Side-chain substitutions in a nanobody designed against a NUDIX hydrolase

The target was a NUDIX hydrolase from Alphaproteobacteria: MLNFSRIRQSGILPFRVQDGELWVLLVTSLETQRWIVPKGRLEPGLTARESAEYEAFEEAGVAGRLETASIGSYRYKKRPEKGGAWCLVRVFPMGVEREFDEYPHAGLRTRKWMPIAEAAKTVDDAELGELILKFGESRGESI

The starting binder was a nanobody (VHH) of 113 residues: DVQLQASGGGSVQAGGSLRLSCVASQNLSGPFAGGWYRQVPGSQRERVALIIGDITKYAGSVEGRFTISRDNAKNSIYLQMNNLKPEDSAVYYCRAFYGGHYWGQGTQVTVSS

Here is the predicted structure of the unmutated complex.
């Protein structure tokens, strides 16, 4: 059975390792100022990974080593005034190699590096928080 | 309204070189993202090169032979293709990304033995 109510998106969990500790980059959403990962709808003509790579640049101003394997997906529901549709976001980790000062959403979103535990508590979507913890555990972080 | 104009395709013997150009009709701000894609009939489009700021990436099949670059003053993205092989024959498309995705019309590259 097809799920007509679910919108497919892809996103990036930007990360770096500093002094043996794993840090991830979160951004705020444009309308509700909620802490999320850079993400968007799949762009026609691109793979999910390629779409997410562009979203990382557009929304967070980062580029780097994009991993082939996703770390999983999470769900969230759009607010009723936006149609209330369920979204499924596939998330790819990116080892950040460059952080830009100028990028399309500079000044429109806040971006912040956080340790895994802080990031997991900071995001509003519970499944995203769980995904961040799973990522940390897969890399040997003690949560 | 941003339009991309791709040019520089053509026919060349194996081992030869071509330089593709992609010019945007309006100024693109900042370190815009750019790329080159190629497609043979009946196949899916493949990304051959990407540039974001000073970061460049290449498909494994073209690494070491192709070089992507850009000129912000000319709103242009280039693909220098060296040591061309028959399997590089395709329609090549350029792409720019700044607040939205922009595609150019394709330019045919044909490499003969």
């Amino acid at each position: 059975m097809l799920n007509f109510s679910r919108i497919r998106q892809s996103g990036i969990l930007p990360f770096r390792v500093q002094d043996g500790e794993l840090w991830v980059l979160l951004v705020t959403s444009l309308e509700t100022q909620r802490w999320i990962v850079p993400k968007g709808r799949l762009e026609p003509g691109l793979t999910a990974r390629e779409s997410a790579e562009y979203e990382a640049f557009e929304e967070a101003g980062v580029a780097g080593r994009l991993e082939t394997a996703s770390i999983g997906s999470y769900r969230y529901k759009k607010r009723p005034e936006k149609g209330g549709a369920w979204c499924l976001v596939r998330v790819f980790p990116m080892g950040v190699e460059r952080e830009f000062d100028e990028y399309p959403h500079a000044g429109l979103r806040t971006r912040k590096w956080m340790p895994i535990a802080e990031a997991a508590k900071t995001v509003d979507d519970a499944e995203l928080g769980e995904l961040i913890l799973k990522f940390g555990e897969s890399r040997g972080e003690s949560i | 309204d941003v339009q991309l104009q791709a040019s520089g395709g053509g026919s060349v013997q194996a081992g030869g070189s071509l330089r593709l150009s992609c010019v945007a009709s309006q100024n693109l701000s900042g370190p815009f993202a750019g790329g080159w894609y190629r497609q043979v009939p009946g196949s899916q489009r493949e990304r051959v090169a990407l540039i974001i700021g000073d970061i460049t990436k290449y498909a494994g099949s073209v690494e070491g032979r192709f070089t992507i670059s850009r000129d912000n003053a000319k709103n242009s993205i280039y693909l220098q293709m060296n040591n061309l092989k028959p399997e590089d024959s395709a329609v090549y498309y350029c792409r720019a990304f700044y607040g939205g995705h922009y595609w150019g019309q394709g330019t045919q590259v044909t490499v003969s033995s």

The site centred on a target helix bearing the aromatic residues Y54 and F57 among the glutamates E50, E53 and E58. Target loops added E43, L46, F100 and E102, and its strands added G64 and R98. The nanobody met this acidic, partly hydrophobic surface with its three complementarity-determining regions (CDRs) and framework residues Y37, R47 and W103.

All structures and changes in binding were computed, not measured in the laboratory. Numbering runs sequentially along each chain, without an antibody scheme, and residues belong to the binder unless assigned to the target. Each design was made from, and compared with, the best so far, called the parent.

The first design, combining P31Y, I52A and G99P, was predicted to impair binding severely. In the parent, P31 lay against target F57 and E102, I52 rested on target F57 and F100, and G99 grazed target E58 and P104. The variant could not be placed reliably on the target. Alanine would remove much of the hydrophobic surface at position 52, but no single substitution could be blamed. The parent was kept.

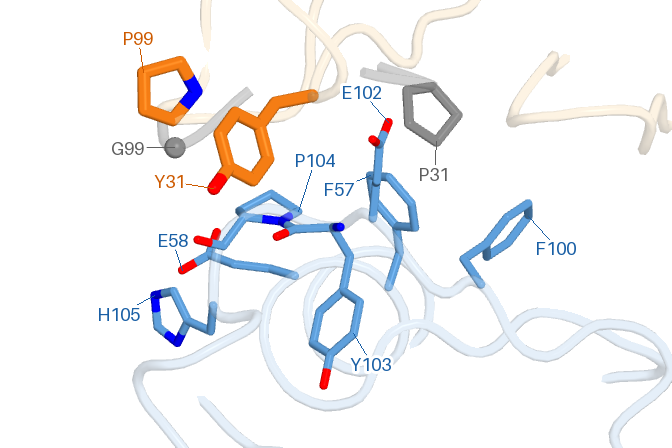
P31Y and G99P laid onto the parent's pose near target F57, E58, E102 and P104, with old side chains gray, new ones orange and target residues blue. Dashes in these pictures mark polar contacts in a single prediction; the text counts only contacts that most of the models share.

Applied to this binder, I52R was predicted to be highly detrimental to binding, and it was discarded. This CDR2 isoleucine had nestled against the rings of target F57 and F100. No dependable arrangement emerged for the arginine variant, but a long, charged side chain was plausibly a poor match for that nonpolar spot, however acidic the wider surface.

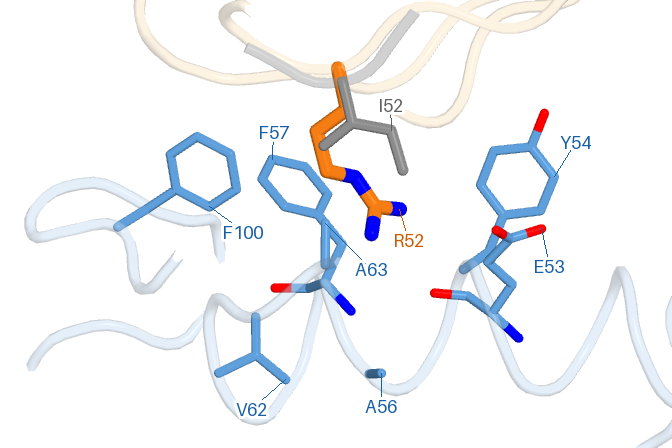
I52R laid onto the parent's pose near target F57, A63 and F100.

F97M improved predicted binding. In CDR3, phenylalanine had pressed against target Y54, F57 and E58, whereas methionine touched only target Y54. A slimmer, more flexible side chain may have fitted more easily against the helix, a reminder that wider contact need not mean a better fit. This design became the parent.

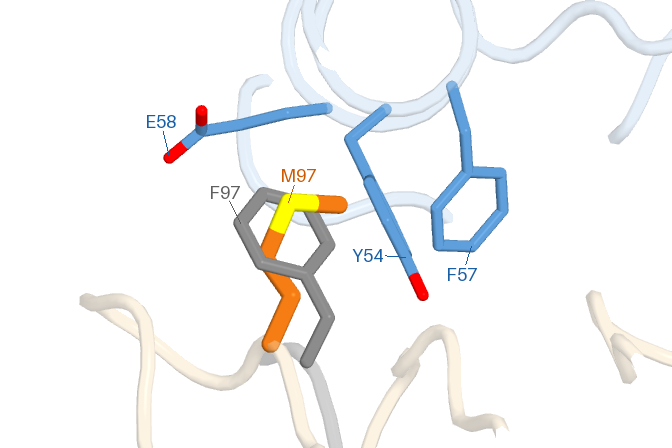
F97M beside target Y54, F57 and E58.

For A33P, the computed consequence was that binding held about level. Proline at this CDR1 position sat against target Y54 and F57 as alanine had, and neighbouring F32 gained contact with target F57. Either compact, nonpolar residue seemed acceptable beside the rings. With no clear gain, the parent kept its alanine.

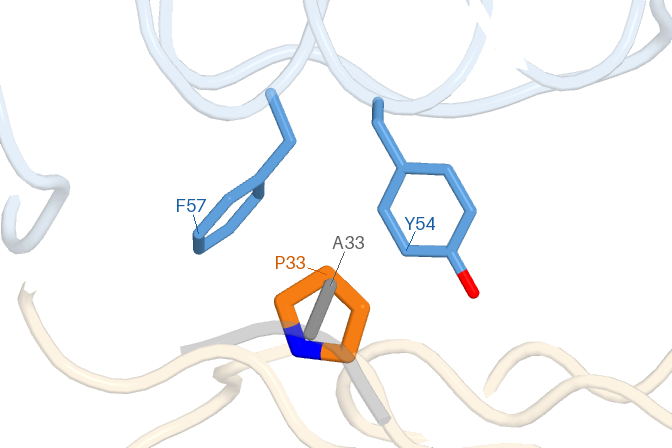
A33P beside target Y54 and F57.

In the variant carrying L50F and D54Y, the modelled interaction with the target was greatly weakened. Binder D54 had formed a salt bridge with target R98, but tyrosine only skimmed target R98 and F100. L50 had lightly touched target E53, and phenylalanine found no lasting contact. Nearby, I52 exchanged target F100 for target E53. Lost charge pairing and a disturbed CDR2 may both have contributed, and neither substitution was retained.

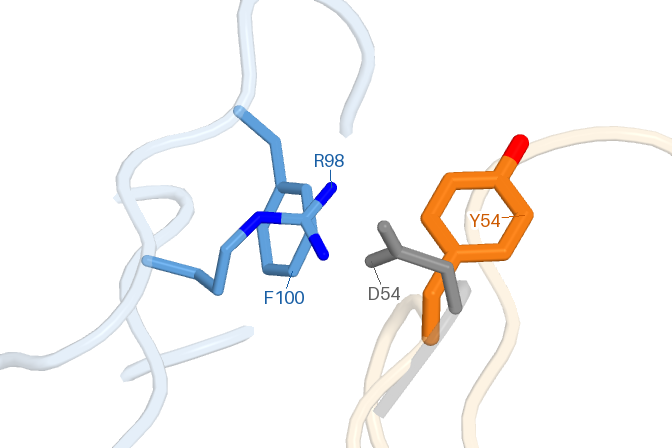
D54Y beside target R98 and F100.

Compared with the parent, the combination of P31G, R95I and H101E was predicted to reduce affinity, and it was dropped. Isoleucine lay against target L46 and Y54 but could not replace the salt bridge from R95 to target E43. Where H101 had contacted target E43 and Y54, glutamate brought negative charge close to target E43 and E55. Glycine also gave up proline's packing against target E102. Making CDR3 more negative beside an acidic patch was a likely cost, though it was not tested separately.

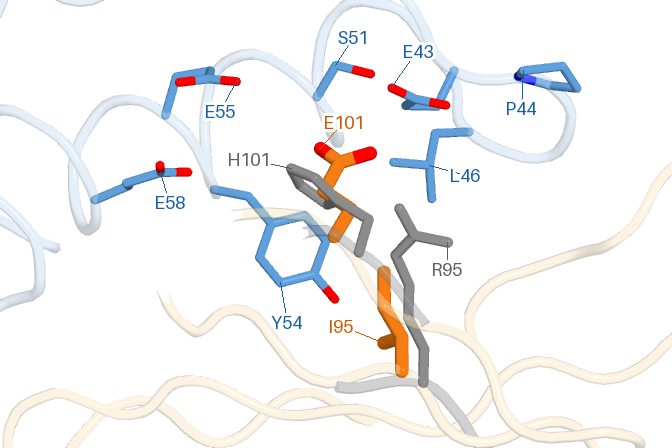
H101E and R95I near target E43, L46, Y54 and E55.

Together, D54P, K57Y and R95N were predicted to impair binding. The original side chains had formed salt bridges with target R98, E53 and E43, respectively, and all were lost. Tyrosine preserved a hydrogen bond to the backbone of target G64, and asparagine made one to target Y54, but these neutral interactions apparently did not compensate. The parent stood.

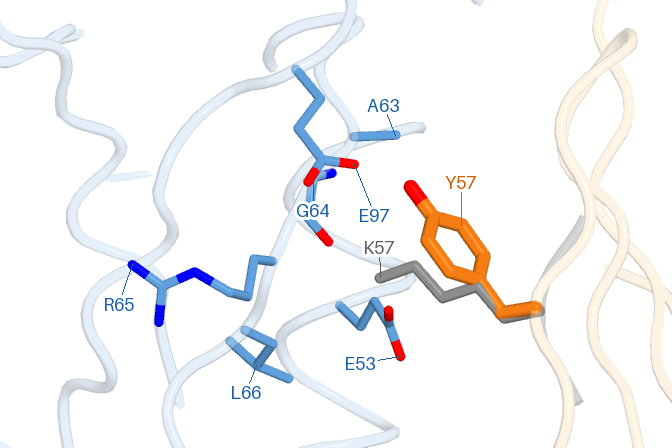
K57Y near target E53, G64 and E97, in the design also carrying D54P and R95N.

Introduced as a pair, G34R and G35P were predicted to be roughly neutral for binding. Neither CDR1 glycine had engaged the target consistently. Arginine did not either, and proline merely brushed target Y54. Elsewhere, gains such as a hydrogen bond from Y37 to target E50 may have offset losses such as the contact between A33 and target F57. The pair was not carried forward.

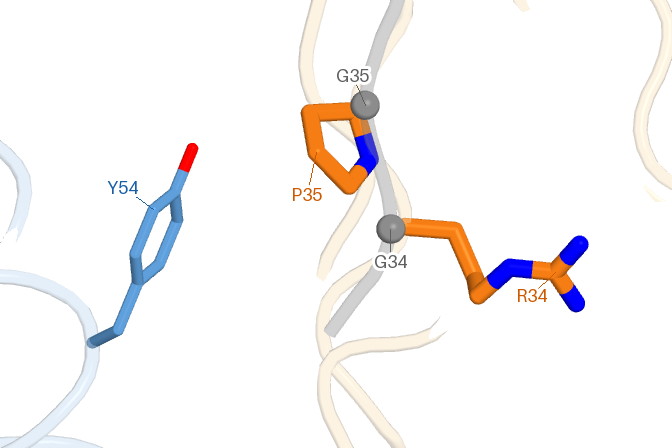
G34R and G35P with target Y54.

K57Y on its own weakened predicted binding and was set aside. Like lysine, tyrosine at this CDR2 position hydrogen-bonded to the backbone of target G64, and it added a hydrogen bond to target E97. However, the salt bridge to target E53 disappeared, and binder R47 now lay near the like charge of target R49. The result suggested that lysine's charge was worth more than the added hydrogen bond.

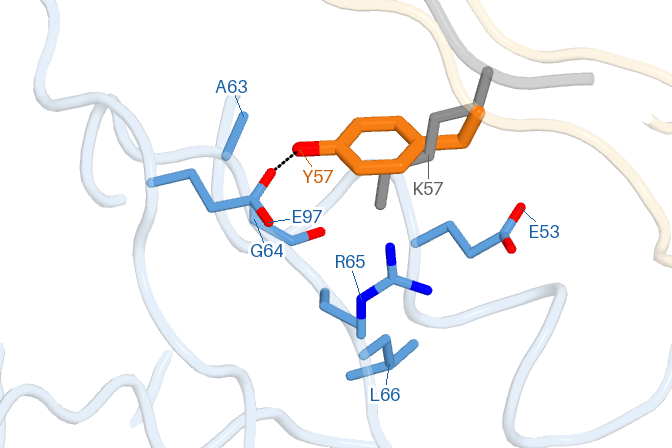
K57Y alone, near target E53, G64 and E97.

With D54E, the prediction was that binding stayed much the same. Glutamate, longer than aspartate by a methylene group, maintained the salt bridge with target R98 and also leaned against that residue. The position seemed tolerant of extra length when the negative charge was preserved. Aspartate remained in the parent.

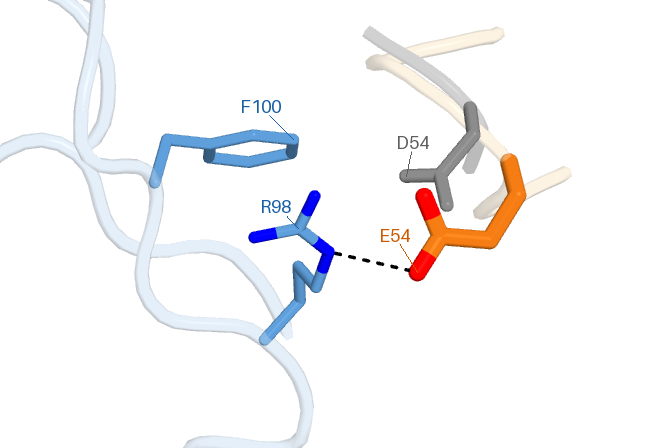
D54E beside target R98 and F100.

In the I52V variant, the computed interaction was weakened, so isoleucine stayed. Valine reached the same target residues that isoleucine did in this parent: F57, A63 and F100. The contact partners therefore did not explain the loss. Being a carbon smaller, valine may simply have filled the hydrophobic pocket less completely.

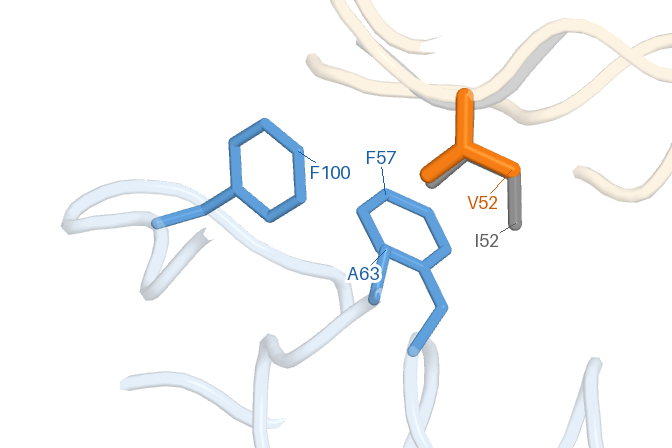
I52V among target F57, A63 and F100.

Relative to the parent, I52K was predicted to reduce affinity sharply, and it was rejected. The variant yielded no trustworthy pose from which to read contacts. Lysine would presumably have had to bury its charge among target F57, A63 and F100. Taken with the arginine and valine results, this pointed to a pocket sensitive to both polarity and size.

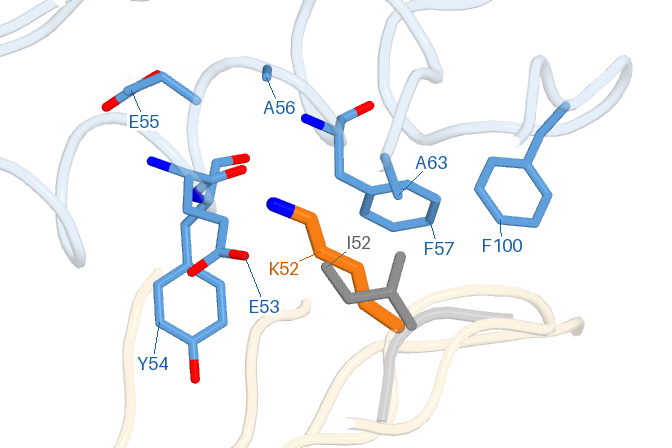
I52K laid onto the parent's pose near target F57, A63 and F100.

The combination of F32W, M97Q and H101A was predicted to improve binding. Glutamine kept methionine's contact with target Y54 and added a hydrogen bond to target E58, as suits an amide facing a carboxylate. Alanine withdrew from most of histidine's contact with target E43 and Y54, while framework W103 gained a hydrogen bond to target E43. Tryptophan at position 32, like phenylalanine, only grazed target F57. The new hydrogen bonds offered a plausible explanation, although the credit could not be divided. All three substitutions passed into the new parent.

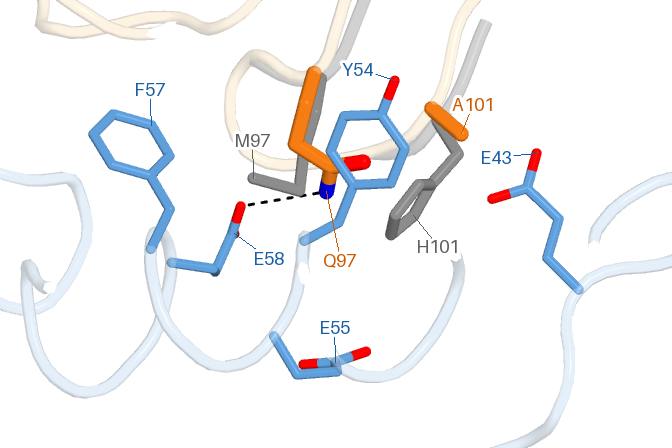
M97Q and H101A near target E43, Y54 and E58.

Applied to this new parent, A33E was predicted to be detrimental to binding and was not kept. Glutamate still lay against target Y54 and F57, and P31 gained contact with target F57. Unlike alanine or proline, however, glutamate placed a charge beside aromatic rings on an already acidic helix, where it was probably poorly accommodated.

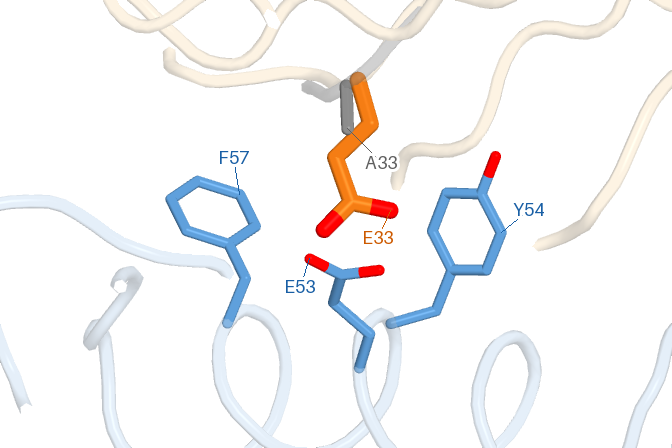
A33E beside target E53, Y54 and F57.

L50K with K57Y greatly weakened modelled binding. Lysine at position 50 gave up leucine's contact with target Y54 and formed a salt bridge with target E53, the partner that position 57 lost on becoming tyrosine. Moving the charge thus did not rescue the design, perhaps because it sacrificed nonpolar packing near the centre of the interface. The parent was unchanged.

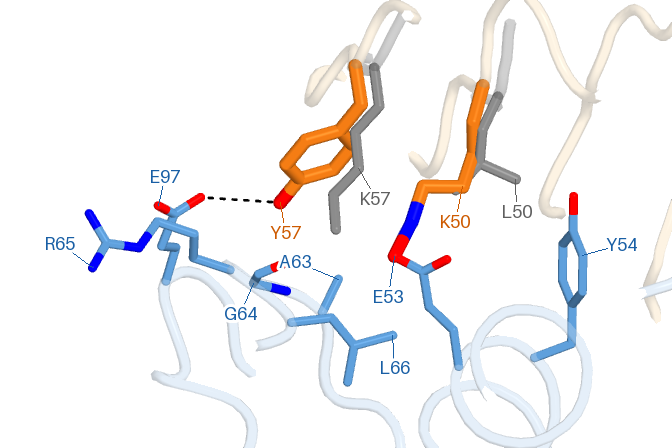
L50K and K57Y near target E53, Y54 and G64.

For L50Y, G53L and D54F together, the expected consequence was much poorer binding. Each larger CDR2 side chain found a partner: tyrosine met target E53 as well as target Y54, leucine lay on target F100, which glycine had scarcely reached, and phenylalanine rested on target R98. Yet the salt bridge to that arginine was gone. Its loss, crowding of the loop, or both may have outweighed the added packing, and the design was abandoned.

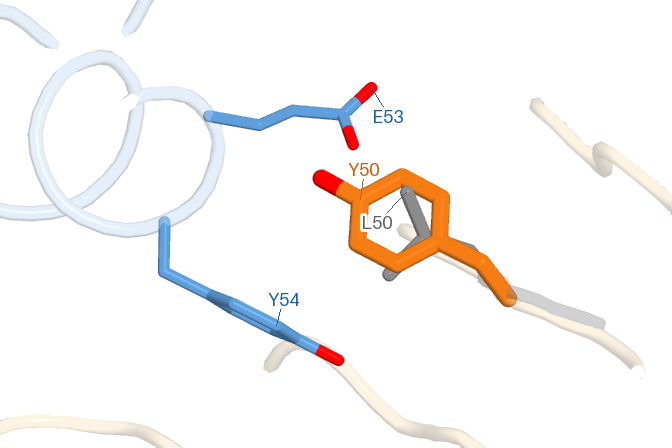
L50Y beside target E53 and Y54.

In the P31H variant, the predicted interaction was essentially preserved. Proline in this parent contacted target E102 and Y103, while histidine retained only target E102. This CDR1 position appeared to allow some variation, but histidine offered no evident advantage and was not adopted.

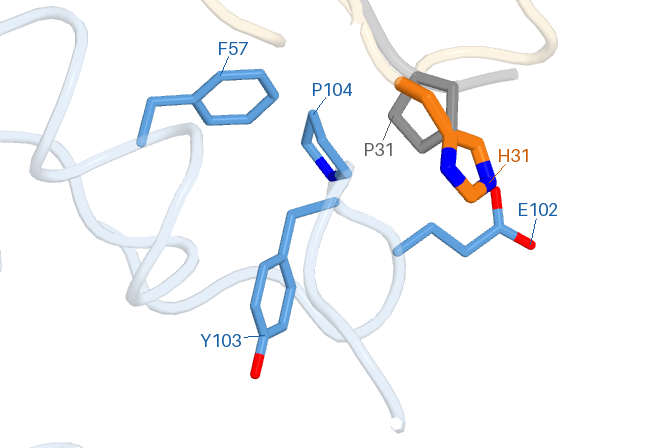
P31H near target F57, E102, Y103 and P104.

Compared with the parent, P31N with A33P was predicted to enhance affinity, and both were kept. Position 31 moved from target E102 and Y103 to target F57 and F100, while proline at 33 maintained alanine's contacts with target Y54 and F57. In CDR3, Y98 gained packing against target F57 and Y103, although Q97 lost its hydrogen bond to target E58. Fuller coverage of the aromatic patch may have been responsible. Because A33P alone had been neutral in an earlier parent, the gain could have reflected asparagine, the pairing or the changed background.

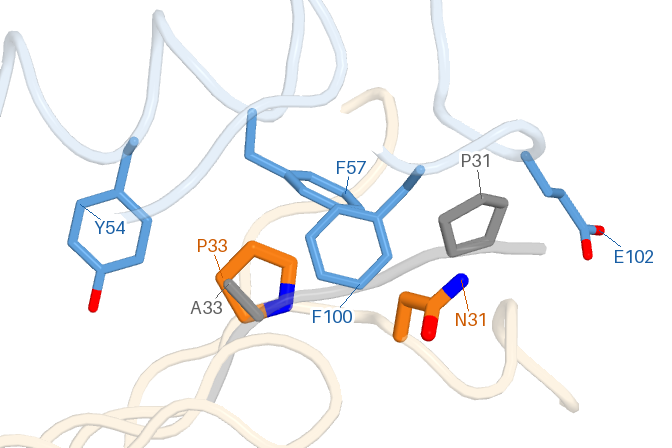
P31N and A33P near target Y54, F57, F100 and E102, with the parent laid onto the new pose.

That design was the best overall and was predicted to bind far better than the starting nanobody, with a confidently modelled interface. It carried P31N, F32W, A33P, F97Q (by way of methionine) and H101A.

Its sequence was: DVQLQASGGGSVQAGGSLRLSCVASQNLSGNWPGGWYRQVPGSQRERVALIIGDITKYAGSVEGRFTISRDNAKNSIYLQMNNLKPEDSAVYYCRAQYGGAYWGQGTQVTVSS

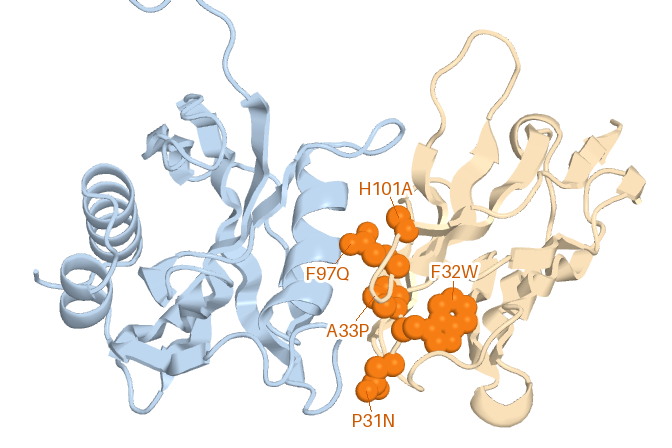
The whole final complex, with the target pale blue, the binder pale orange and side chains that differ from the start as orange spheres.

For this target, the predictions favoured a close nonpolar fit against the aromatic centre, surrounded by complementary charges. Binder position 52 did best with isoleucine against target F57, A63 and F100, and position 33 with alanine or proline against target Y54 and F57. Leucine remained at 50, although its replacements were tried only alongside other substitutions. Around this core, the favoured arrangement was an acid at 54 for target R98, lysine at 57 for target E53 and, on evidence from combined substitutions only, arginine at 95 for target E43. Framework Y37, R47 and W103 also supported the interface but were never varied.

The predicted gains came from designs altered in CDR1 and CDR3, with a flexible, uncharged methionine or glutamine at 97 and, as parts of combinations, asparagine at 31, tryptophan at 32, proline at 33 and alanine at 101. The predictions argued against shrinking position 52 or giving it a positive charge, placing an acid at 33 or possibly 101, and trading the CDR2 salt bridges for aromatic bulk.